Q: The target is a DUF2470 domain-containing protein from Gemmatimonadota (the sequence may be one domain of it): MTTETTSALAPADVLAATRDFFLGDDRMVDAWVDTESDTHIAFCTFRGNLSVAAFPDPAGPDGTRIRVTTLREEGIVPRLLAYLALAHARPSNVGP
The starting binder is a nanobody, with both chains numbered sequentially: EVQLVESGGGLVQTGDSLRLSCAASGSISSSDNVAWFRQAPGKQRELVARVSSDGSTGYADFAKVRFTISRDTAKQTVYLQMSSLRPEDTAVYYCAVQRRTTNYWGQGTQVTVSS

This is the structural model for those sequences.
């Protein structure tokens, strides 16, 4: 299964928030980082796998395109996307 | 830094048992999570079993009955006891340690199960 969405976070910040979702939570999905790069992070789980790719999308509505690909972790994708959506809602309302 | 060395793999027959060992060259902390992974040719690496810092264990469905993960803190060693081996268990088996923000991986040990 592959799902795409967008974010106002920079690609690196999307990947960092994804890492926090899977590893900063003290419960839930047993997820282990399998591979990672400047553009993606991939996890192994007991049921399958999940990866997130983030790349610039200047023609898009938010500036970053996110691609989530999973084998057998389809149920977690909505929670991950909601988490990523909330991650850009917080801090600095201070403009440049 | 933690260096991990797996051992105990080999060629066995269907129905056999094997015990894999993972030796750490540094201290494995009580706060570390430890796991076994496997990767068969042409397939993605998959999580087999883990033991968390609180001693709780978890297993993939294919391993839940036949495999047991254990940890010997005194020897700085983690084990995977595999029973009732099947040809589909043929893979390279990797030990991994998750320490806060860093994962450490072993180089893997080959397990081959003949019919």
């Amino acid at each position: 299964m592959t799902t795409e969405t967008t974010s106002a976070l920079a690609p690196a910040d999307v990947l960092a928030a994804t890492r926090d979702f899977f590893l900063g939570d003290d419960r839930m999905v047993d997820a282990w980082v399998d591979t990672e790069s400047d553009t993606h992070i991939a996890f192994c789980t007991f049921r399958g796998n999940l990866s997130v790719a983030a790349f610039p999308d200047p023609a898009g509505p938010d500036g970053t395109r996110i691609r989530v690909t999973t084998l057998r972790e389809e149920g977690i994708v909505p929670r991950l996307l909601a988490y990523l959506a909330l991650a850009h809602a917080r801090p600095s309302n201070v403009g440049p | 830094e933690v260096q991990l060395v797996e051992s105990g793999g080999g060629l066995v027959q269907t129905g056999d048992s094997l015990r894999l060992s993972c030796a750490a060259s540094g201290s494995i902390s009580s706060s570390d999570n430890v796991a076994w992974f496997r990767q068969a040719p042409g397939k993605q690496r998959e999580l087999v079993a883990r033991v968390s810092s609180d001693g709780s264990t978890g297993y993939a469905d294919f391993a839940k009955v036949r495999f047991t993960i254990s940890r010997d803190t005194a020897k700085q060693t983690v084990y995977l006891q595999m029973s009732s081996l099947r040809p589909e268990d043929t893979a390279v088996y990797y030990c991994a340690v998750q320490r806060r923000t860093t994962n450490y991986w072993g180089q893997g040990t080959q397990v081959t199960v003949s019919s």
The structures and the changes in binding discussed here are a computational model's predictions, not observations. The first candidate carries Gln98Trp, in CDR3. How does it compare with the starting design, which serves as the reference?

A: It is inferior by the score, so the reference stays as it is. The binder's Gln98 rests against the target's Trp32, whereas the model cannot settle on a position for Trp98. One possible reason is that a rigid, mostly nonpolar ring system suits this spot less well than a flexible polar chain.

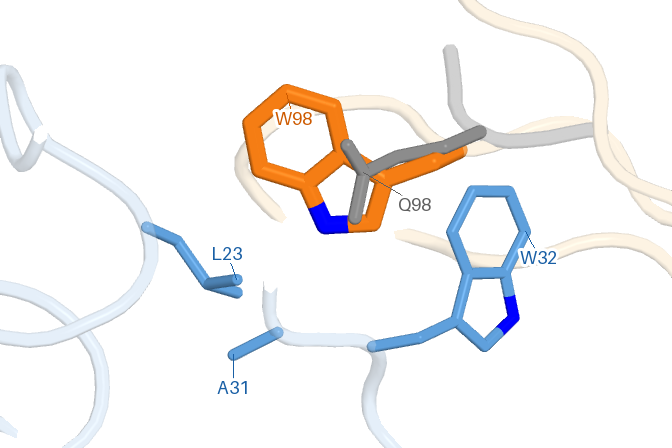
Close-up of Gln98Trp, with the old side chain in gray, the new one in orange and the target's Leu23, Ala31 and Trp32 in blue. The close-ups each come from a single predicted structure, whose polar contacts are dashed; the discussion ignores those that don't recur across predictions.

Q: The next candidate puts a smaller aromatic at the same CDR3 position, Gln98Phe. What is predicted?

A: The modelled interaction gets weaker, and Gln98 is kept. As with tryptophan, the new side chain has no reliable placement, so the contact between Gln98 and the target's Trp32 has no dependable replacement. Phenylalanine has no polar group to offer, which may count against it here.

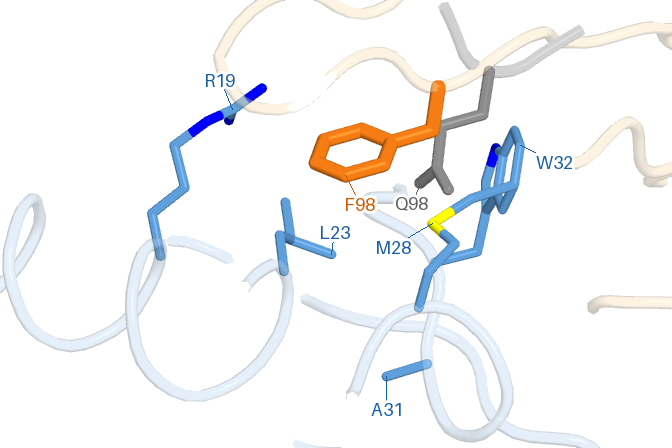
Close-up of Gln98Phe, with the target's Arg19, Leu23, Met28, Ala31 and Trp32.

Q: In CDR2, Tyr59His swaps one aromatic ring for a smaller, more polar one. Where does that candidate land?

A: Level with the reference, which is unchanged. Tyr59 only grazes the target's Phe46, and His59 does the same. With so little contact before or after, the side chain probably has little influence on the prediction.

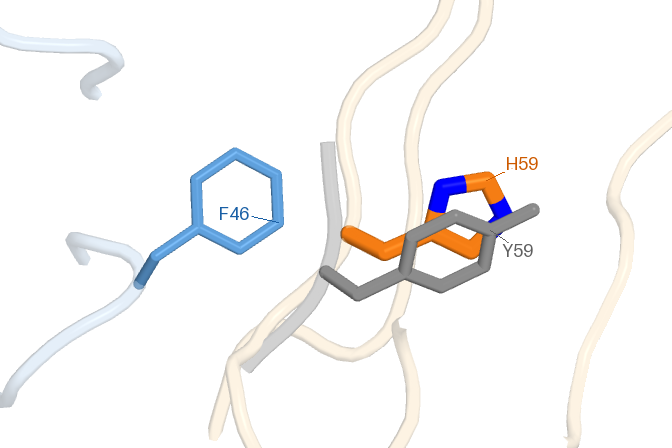
Close-up of Tyr59His, with the target's Phe46.

Q: Back in CDR3, what does Gln98Arg do, placing a long, positively charged side chain at position 98?

A: This candidate outperforms the reference in silico and becomes the new reference, so Arg98 is carried forward. Gln98 touches only the target's Trp32. Arg98 keeps that contact, adds one with the target's Leu23, and its side chain hydrogen-bonds to the backbone of the target's Ala31. The gain plausibly comes from a chain that is long enough to lie along nonpolar neighbors and still polar at its end.

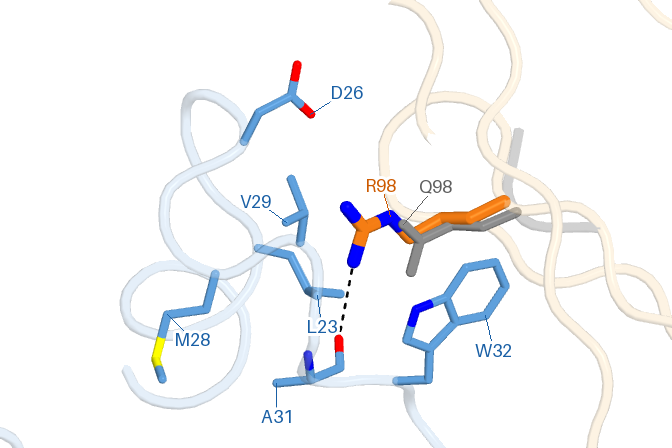
Close-up of Gln98Arg, with the target's Leu23, Asp26, Met28, Val29, Ala31 and Trp32.

Q: Gly58Ala adds a single methyl group in CDR2. Does it change the prediction?

A: Hardly: the candidate scores about the same, and Gly58 stays. The contacts do grow, since Ala58 settles against the target's Phe46, which Gly58 only brushes, and the binder's Arg98 also reaches the target's Val29. The contacts alone do not explain why this brings no predicted benefit.

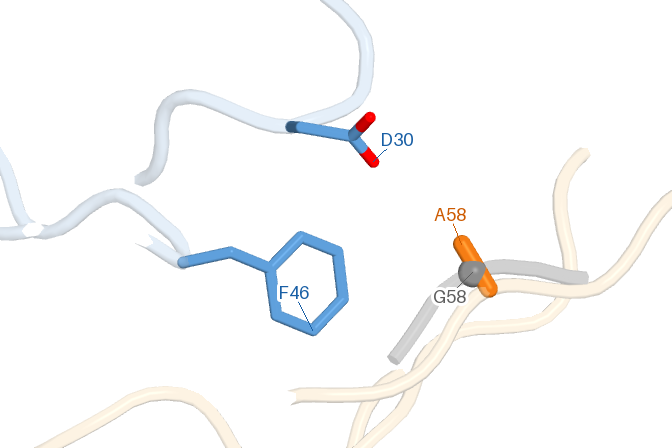
Close-up of Gly58Ala, with the target's Asp30 and Phe46.

Q: One candidate combines three substitutions: Ala35Val in CDR1, Arg50Val in CDR2 and Thr101Glu in CDR3. How does the set fare?

A: It is expected to be a much weaker binder, and none of the three is kept. In the reference, Ala35 touches the target's Trp32, Arg50 forms a salt bridge with the target's Asp30 and lies on its Phe46, and Thr101 contacts the target's Leu23 while its backbone hydrogen-bonds to the target's Arg19. None of the new side chains is placed with confidence. Valine cannot replace arginine's charge, which may be part of the problem, but the set does not show how the loss divides.

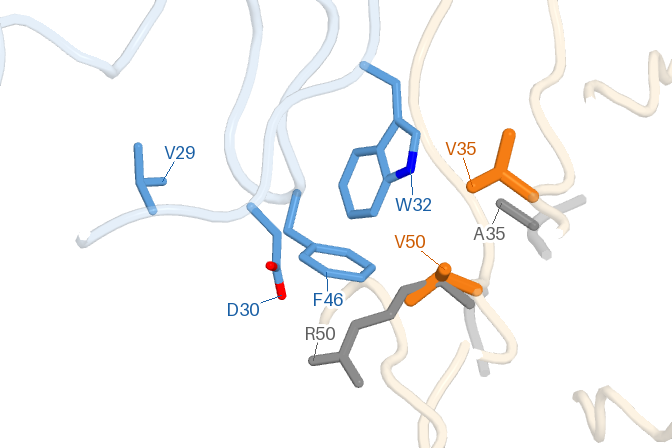
Close-up of Arg50Val and Ala35Val, with the target's Val29, Asp30, Trp32 and Phe46.

Q: Another triple is Tyr59Leu/Val97Ile/Asn103Gln, with the first in CDR2 and the other two in CDR3. What does the model say?

A: The set is superior by the score, and all three substitutions enter the reference. Leu59 still only skims the target's Phe46, and Ile97 its Trp32, much as Tyr59 and Val97 did. The clearer change is at 103: the side chains of both Asn103 and Gln103 hydrogen-bond to the backbone of the target's Val33, but Gln103 also lies against the target's Trp32 and Val33. Elsewhere, Arg98 gains a hydrogen bond to the backbone of the target's Met28. Glutamine's extra length may help, though this candidate cannot separate the three contributions.

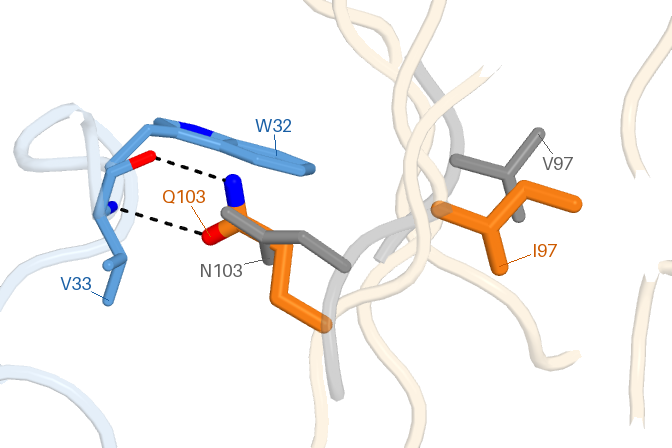
Close-up of Asn103Gln and Val97Ile, with the target's Trp32 and Val33.

Q: Arg100Glu reverses a charge in CDR3. What follows?

A: No real change is predicted, and Arg100 remains. It makes only marginal contact with the target's Leu23, and Glu100 has no steady contact at all. The binder's Arg98 also loses its hydrogen bond to the backbone of the target's Met28, yet the score holds, so that bond is probably not decisive by itself.

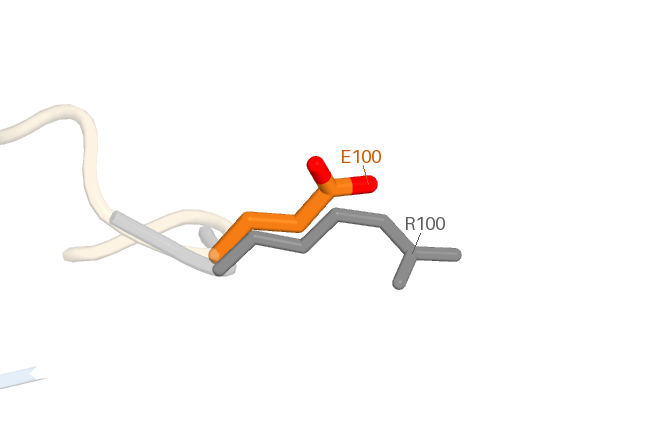
Close-up of Arg100Glu, with no target residue close enough to be drawn.

Q: At the same position, what about a large aromatic, Arg100Trp?

A: It ranks on a par with the reference, so Arg100 stays. Trp100 gives up the faint touch on the target's Leu23 and finds no steady partner. Glutamate and tryptophan differ greatly in charge and size, so their similar results suggest that this position faces too little of the target to matter much.

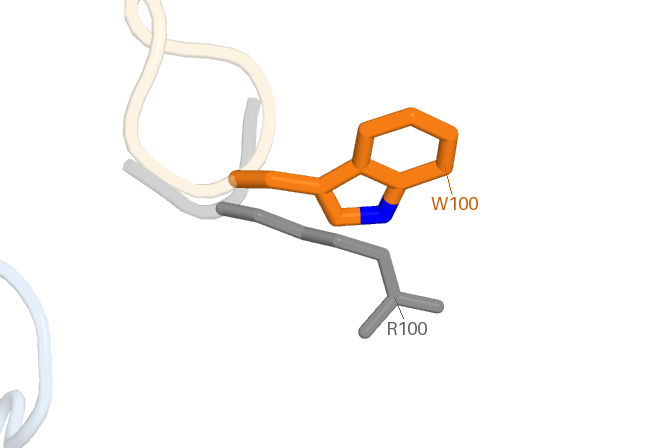
Close-up of Arg100Trp, with no target residue close enough to be drawn.

Q: Gln103Ile replaces the CDR3 glutamine, now part of the reference, with a nonpolar side chain. How does it compare?

A: In silico it underperforms by a wide margin, and Gln103 is retained. Ile103 still contacts the target's Trp32 and Val33 and even adds its Leu23, but the hydrogen bond from Gln103 to the backbone of the target's Val33 is gone. The binder's Arg50 also loses its contact with the target's Trp32. Isoleucine's side chain cannot hydrogen-bond, and the extra nonpolar contact apparently does not make up for that.

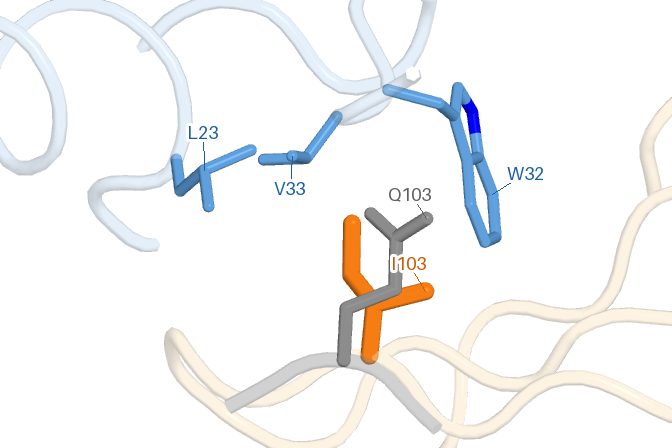
Close-up of Gln103Ile, with the target's Leu23, Trp32 and Val33.

Q: In CDR2, Ser52Thr keeps the hydroxyl and adds a methyl group. What is the outcome?

A: The modelled interaction gets stronger, and Thr52 joins the reference. Ser52 comes only marginally close to the target's Val29, while Thr52 rests firmly against it. The added methyl probably suits a nonpolar neighbor such as valine.

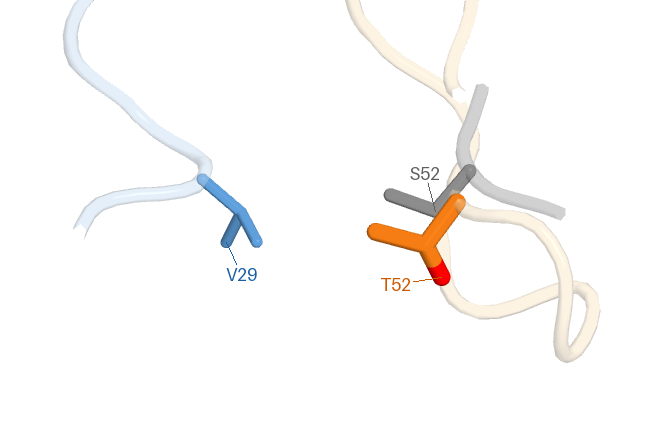
Close-up of Ser52Thr, with the target's Val29.

Q: Leu59Tyr restores the starting residue at position 59 in CDR2, with everything else in the reference kept. Does the prediction move?

A: It does not move appreciably, and the reference keeps Leu59. Either side chain makes only slight contact with the target's Phe46. Along with the result for histidine, this suggests a tolerant position, and that Tyr59Leu added little to the triple that brought it in.

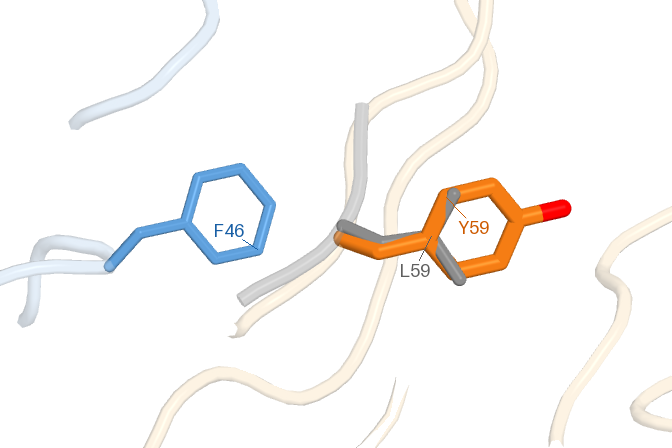
Close-up of Leu59Tyr, with the target's Phe46.

Q: Val34Thr, in CDR1, trades a nonpolar side chain for a polar one of similar size. What happens?

A: The two designs are closely matched by the score, and Val34 is kept. Both side chains lie at the margin of the target's Trp32. So slight a contact probably leaves little for the change in polarity to affect.

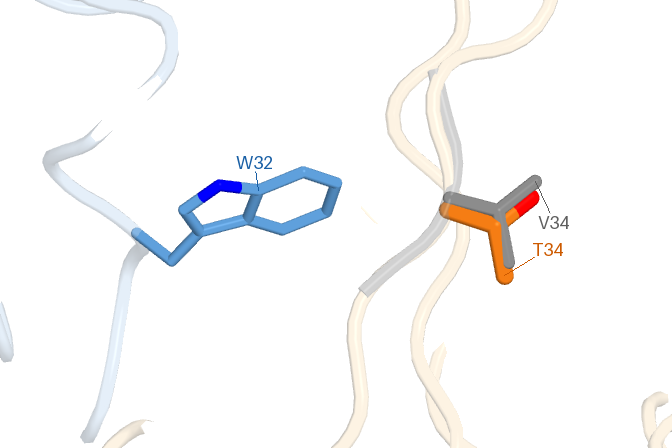
Close-up of Val34Thr, with the target's Trp32.

Q: Arg50Tyr puts an aromatic in place of the CDR2 arginine. How is it ranked?

A: It is expected to be a weaker binder, so Arg50 stays. Tyr50 touches the target's Val29, Asp30, Trp32 and Phe46, one residue more than Arg50 does. What disappears is the salt bridge between Arg50 and the target's Asp30. Tyrosine carries no positive charge to pair with that acid, which likely outweighs the broader contact.

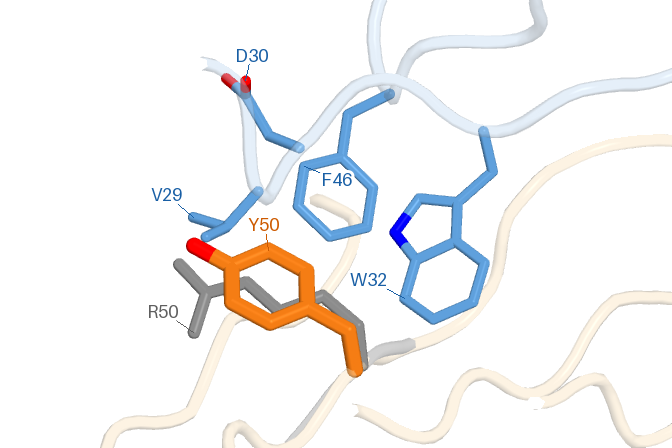
Close-up of Arg50Tyr, with the target's Val29, Asp30, Trp32 and Phe46.

Q: What does Thr101Ile do in CDR3?

A: It neither gains nor loses noticeably in the prediction, and Thr101 remains. The binder's backbone at 101 still hydrogen-bonds to the target's Arg19, and Ile101 still touches the target's Leu23, losing only Thr101's side contact with Arg19. Since the backbone makes the hydrogen bond, the side chain may be fairly free to vary.

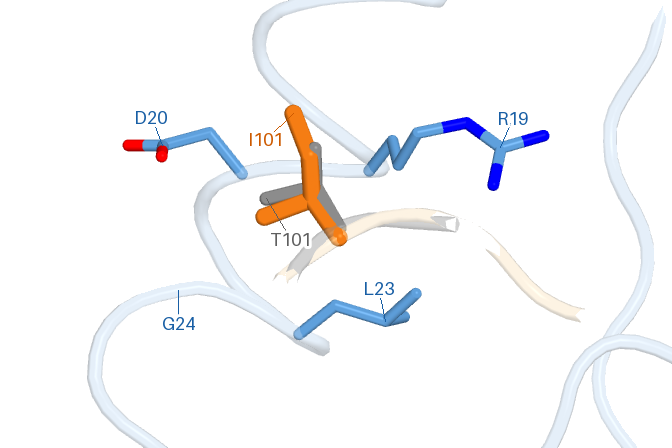
Close-up of Thr101Ile, with the target's Arg19, Asp20, Leu23 and Gly24.

Q: Asn33Gly strips the side chain from a CDR1 position. What is the prediction?

A: The candidate is inferior by the score, and Asn33 is kept. Asn33 hydrogen-bonds to the target's Asp26 and lies on its Trp32; Gly33 loses the bond and has only a trace of the Trp32 contact. Further contacts also vanish: Thr52 with the target's Val29, Ala96 with its Trp32, and Arg98's bond to the backbone of its Met28. Glycine has no side chain to do asparagine's work, the likeliest reason for the drop.

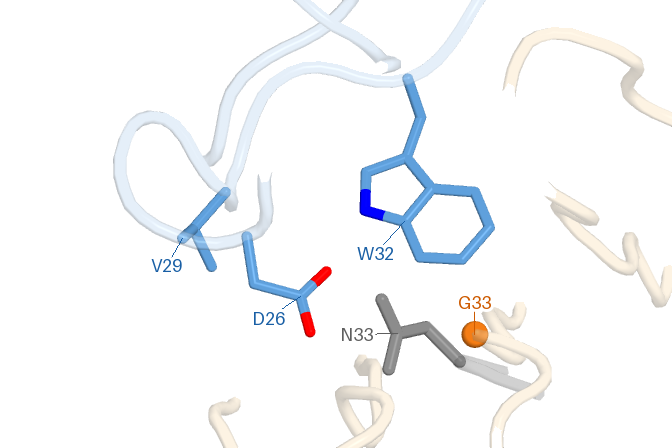
Close-up of Asn33Gly, with the target's Asp26, Val29 and Trp32.

Q: A further triple is Val34Trp/Arg50Lys/Arg98Ser, spanning CDR1, CDR2 and CDR3. Where does it rank?

A: Far below the reference in silico, and none of the three is adopted. Trp34 touches the target's Trp32 no more than Val34 does. Lys50 keeps the salt bridge with the target's Asp30 and the contact with its Phe46, but not the one with its Trp32. Ser98 retains only Trp32, giving up Leu23 and the hydrogen bonds to the backbone of the target's Met28 and Ala31. Contacts from Asn33, Thr52 and Thr101 fade as well. Serine is too short to stand in for arginine, a plausible contributor, but the shares cannot be separated.

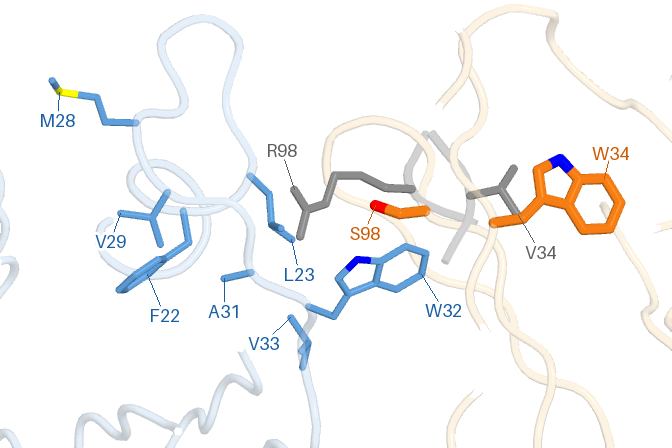
Close-up of Arg98Ser and Val34Trp, with the target's Phe22, Leu23, Met28, Val29, Ala31, Trp32 and Val33.

Q: Thr52Glu introduces a negative charge in CDR2. How does it do?

A: The modelled interaction gets weaker, and Thr52 stays. Glu52 forms a salt bridge with the target's Arg27, but it gives up the contact with the target's Val29 and sits close to the target's Asp30, which is also negative. That repulsion may offset the new pairing. Asn33's hydrogen bond to the target's Asp26 is lost too.

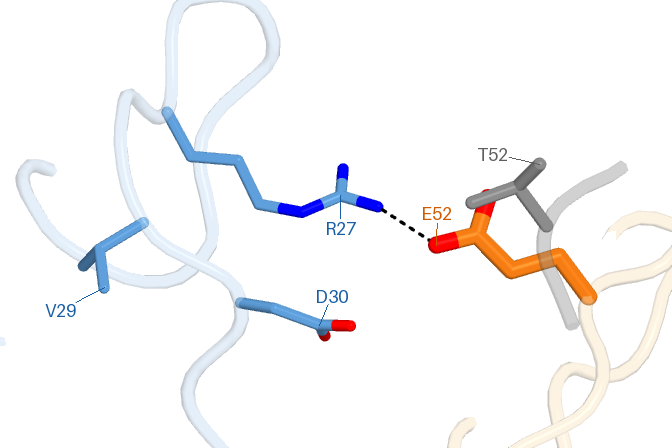
Close-up of Thr52Glu, with the target's Arg27, Val29 and Asp30.

Q: Finally, Asn33Arg places a long, positively charged side chain in CDR1. What is its result?

A: It is predicted to bind less well than the reference, which keeps Asn33. Arg33 still lies against the target's Trp32, but the hydrogen bond to the target's Asp26 is missing, as is Arg98's bond to the backbone of the target's Met28. Losing asparagine's polar contact is the likelier reason, since the Met28 bond also disappeared in Arg100Glu without a change in rank.

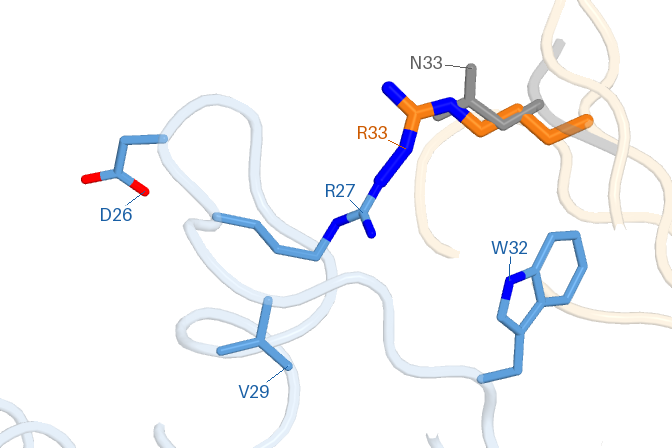
Close-up of Asn33Arg, with the target's Asp26, Arg27, Val29 and Trp32.

Q: Which design is the best overall?

A: It is the reference as it has stood since Ser52Thr, carrying Ser52Thr/Tyr59Leu/Val97Ile/Gln98Arg/Asn103Gln relative to the start. It is expected to be a far stronger binder than the starting design, though its modelled interface is only moderately confident. Its sequence: EVQLVESGGGLVQTGDSLRLSCAASGSISSSDNVAWFRQAPGKQRELVARVTSDGSTGLADFAKVRFTISRDTAKQTVYLQMSSLRPEDTAVYYCAIRRRTTQYWGQGTQVTVSS

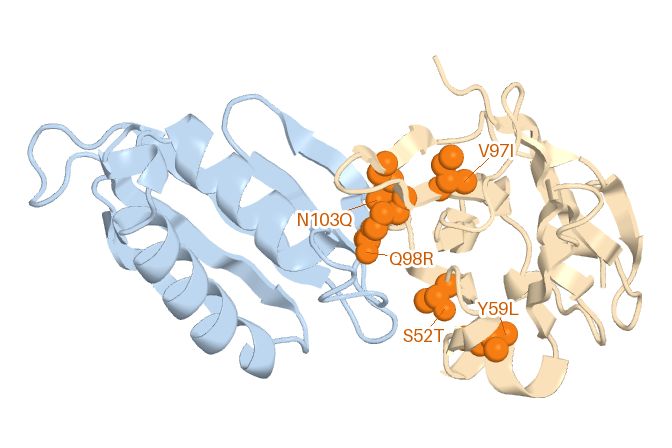
The whole final complex, with the target in pale blue, the binder in pale orange and the side chains that differ from the start as orange spheres.

Q: What, then, does this target want from a binder?

A: The predictions favor a binder that surrounds the target's exposed Trp32 while pairing with the polar groups around it. At position 50, they favor arginine, whose positive charge meets the target's Asp30; tyrosine touches more residues but ranks lower. Lysine keeps the salt bridge, but was tried only within a losing set. At 98, a long, flexible, charged arginine is favored over glutamine, and glutamine over tryptophan or phenylalanine.

At 103, the side chain should both touch the target and hydrogen-bond to the backbone of its Val33. Glutamine does both, and isoleucine, which cannot form the bond, falls far behind. Glutamine's edge over asparagine is less certain, because that change came with two others. At 33, asparagine is favored over glycine and arginine, in keeping with its bond to the target's Asp26. At 52, a small side chain with a methyl group for the target's Val29 does best, and a negative charge near Asp30 is best avoided.

Positions 34, 59 and 100 tolerate the single changes tried, as does 58 with alanine and 101 with isoleucine, so they offer room to vary but little predicted gain. The framework residues Phe37, Gln44, Arg45 and Leu47 also contact the target in the model. None of them was varied, so keeping them is the cautious choice. Overall, the predictions reward well-matched charges and hydrogen bonds over nonpolar contact added at their expense.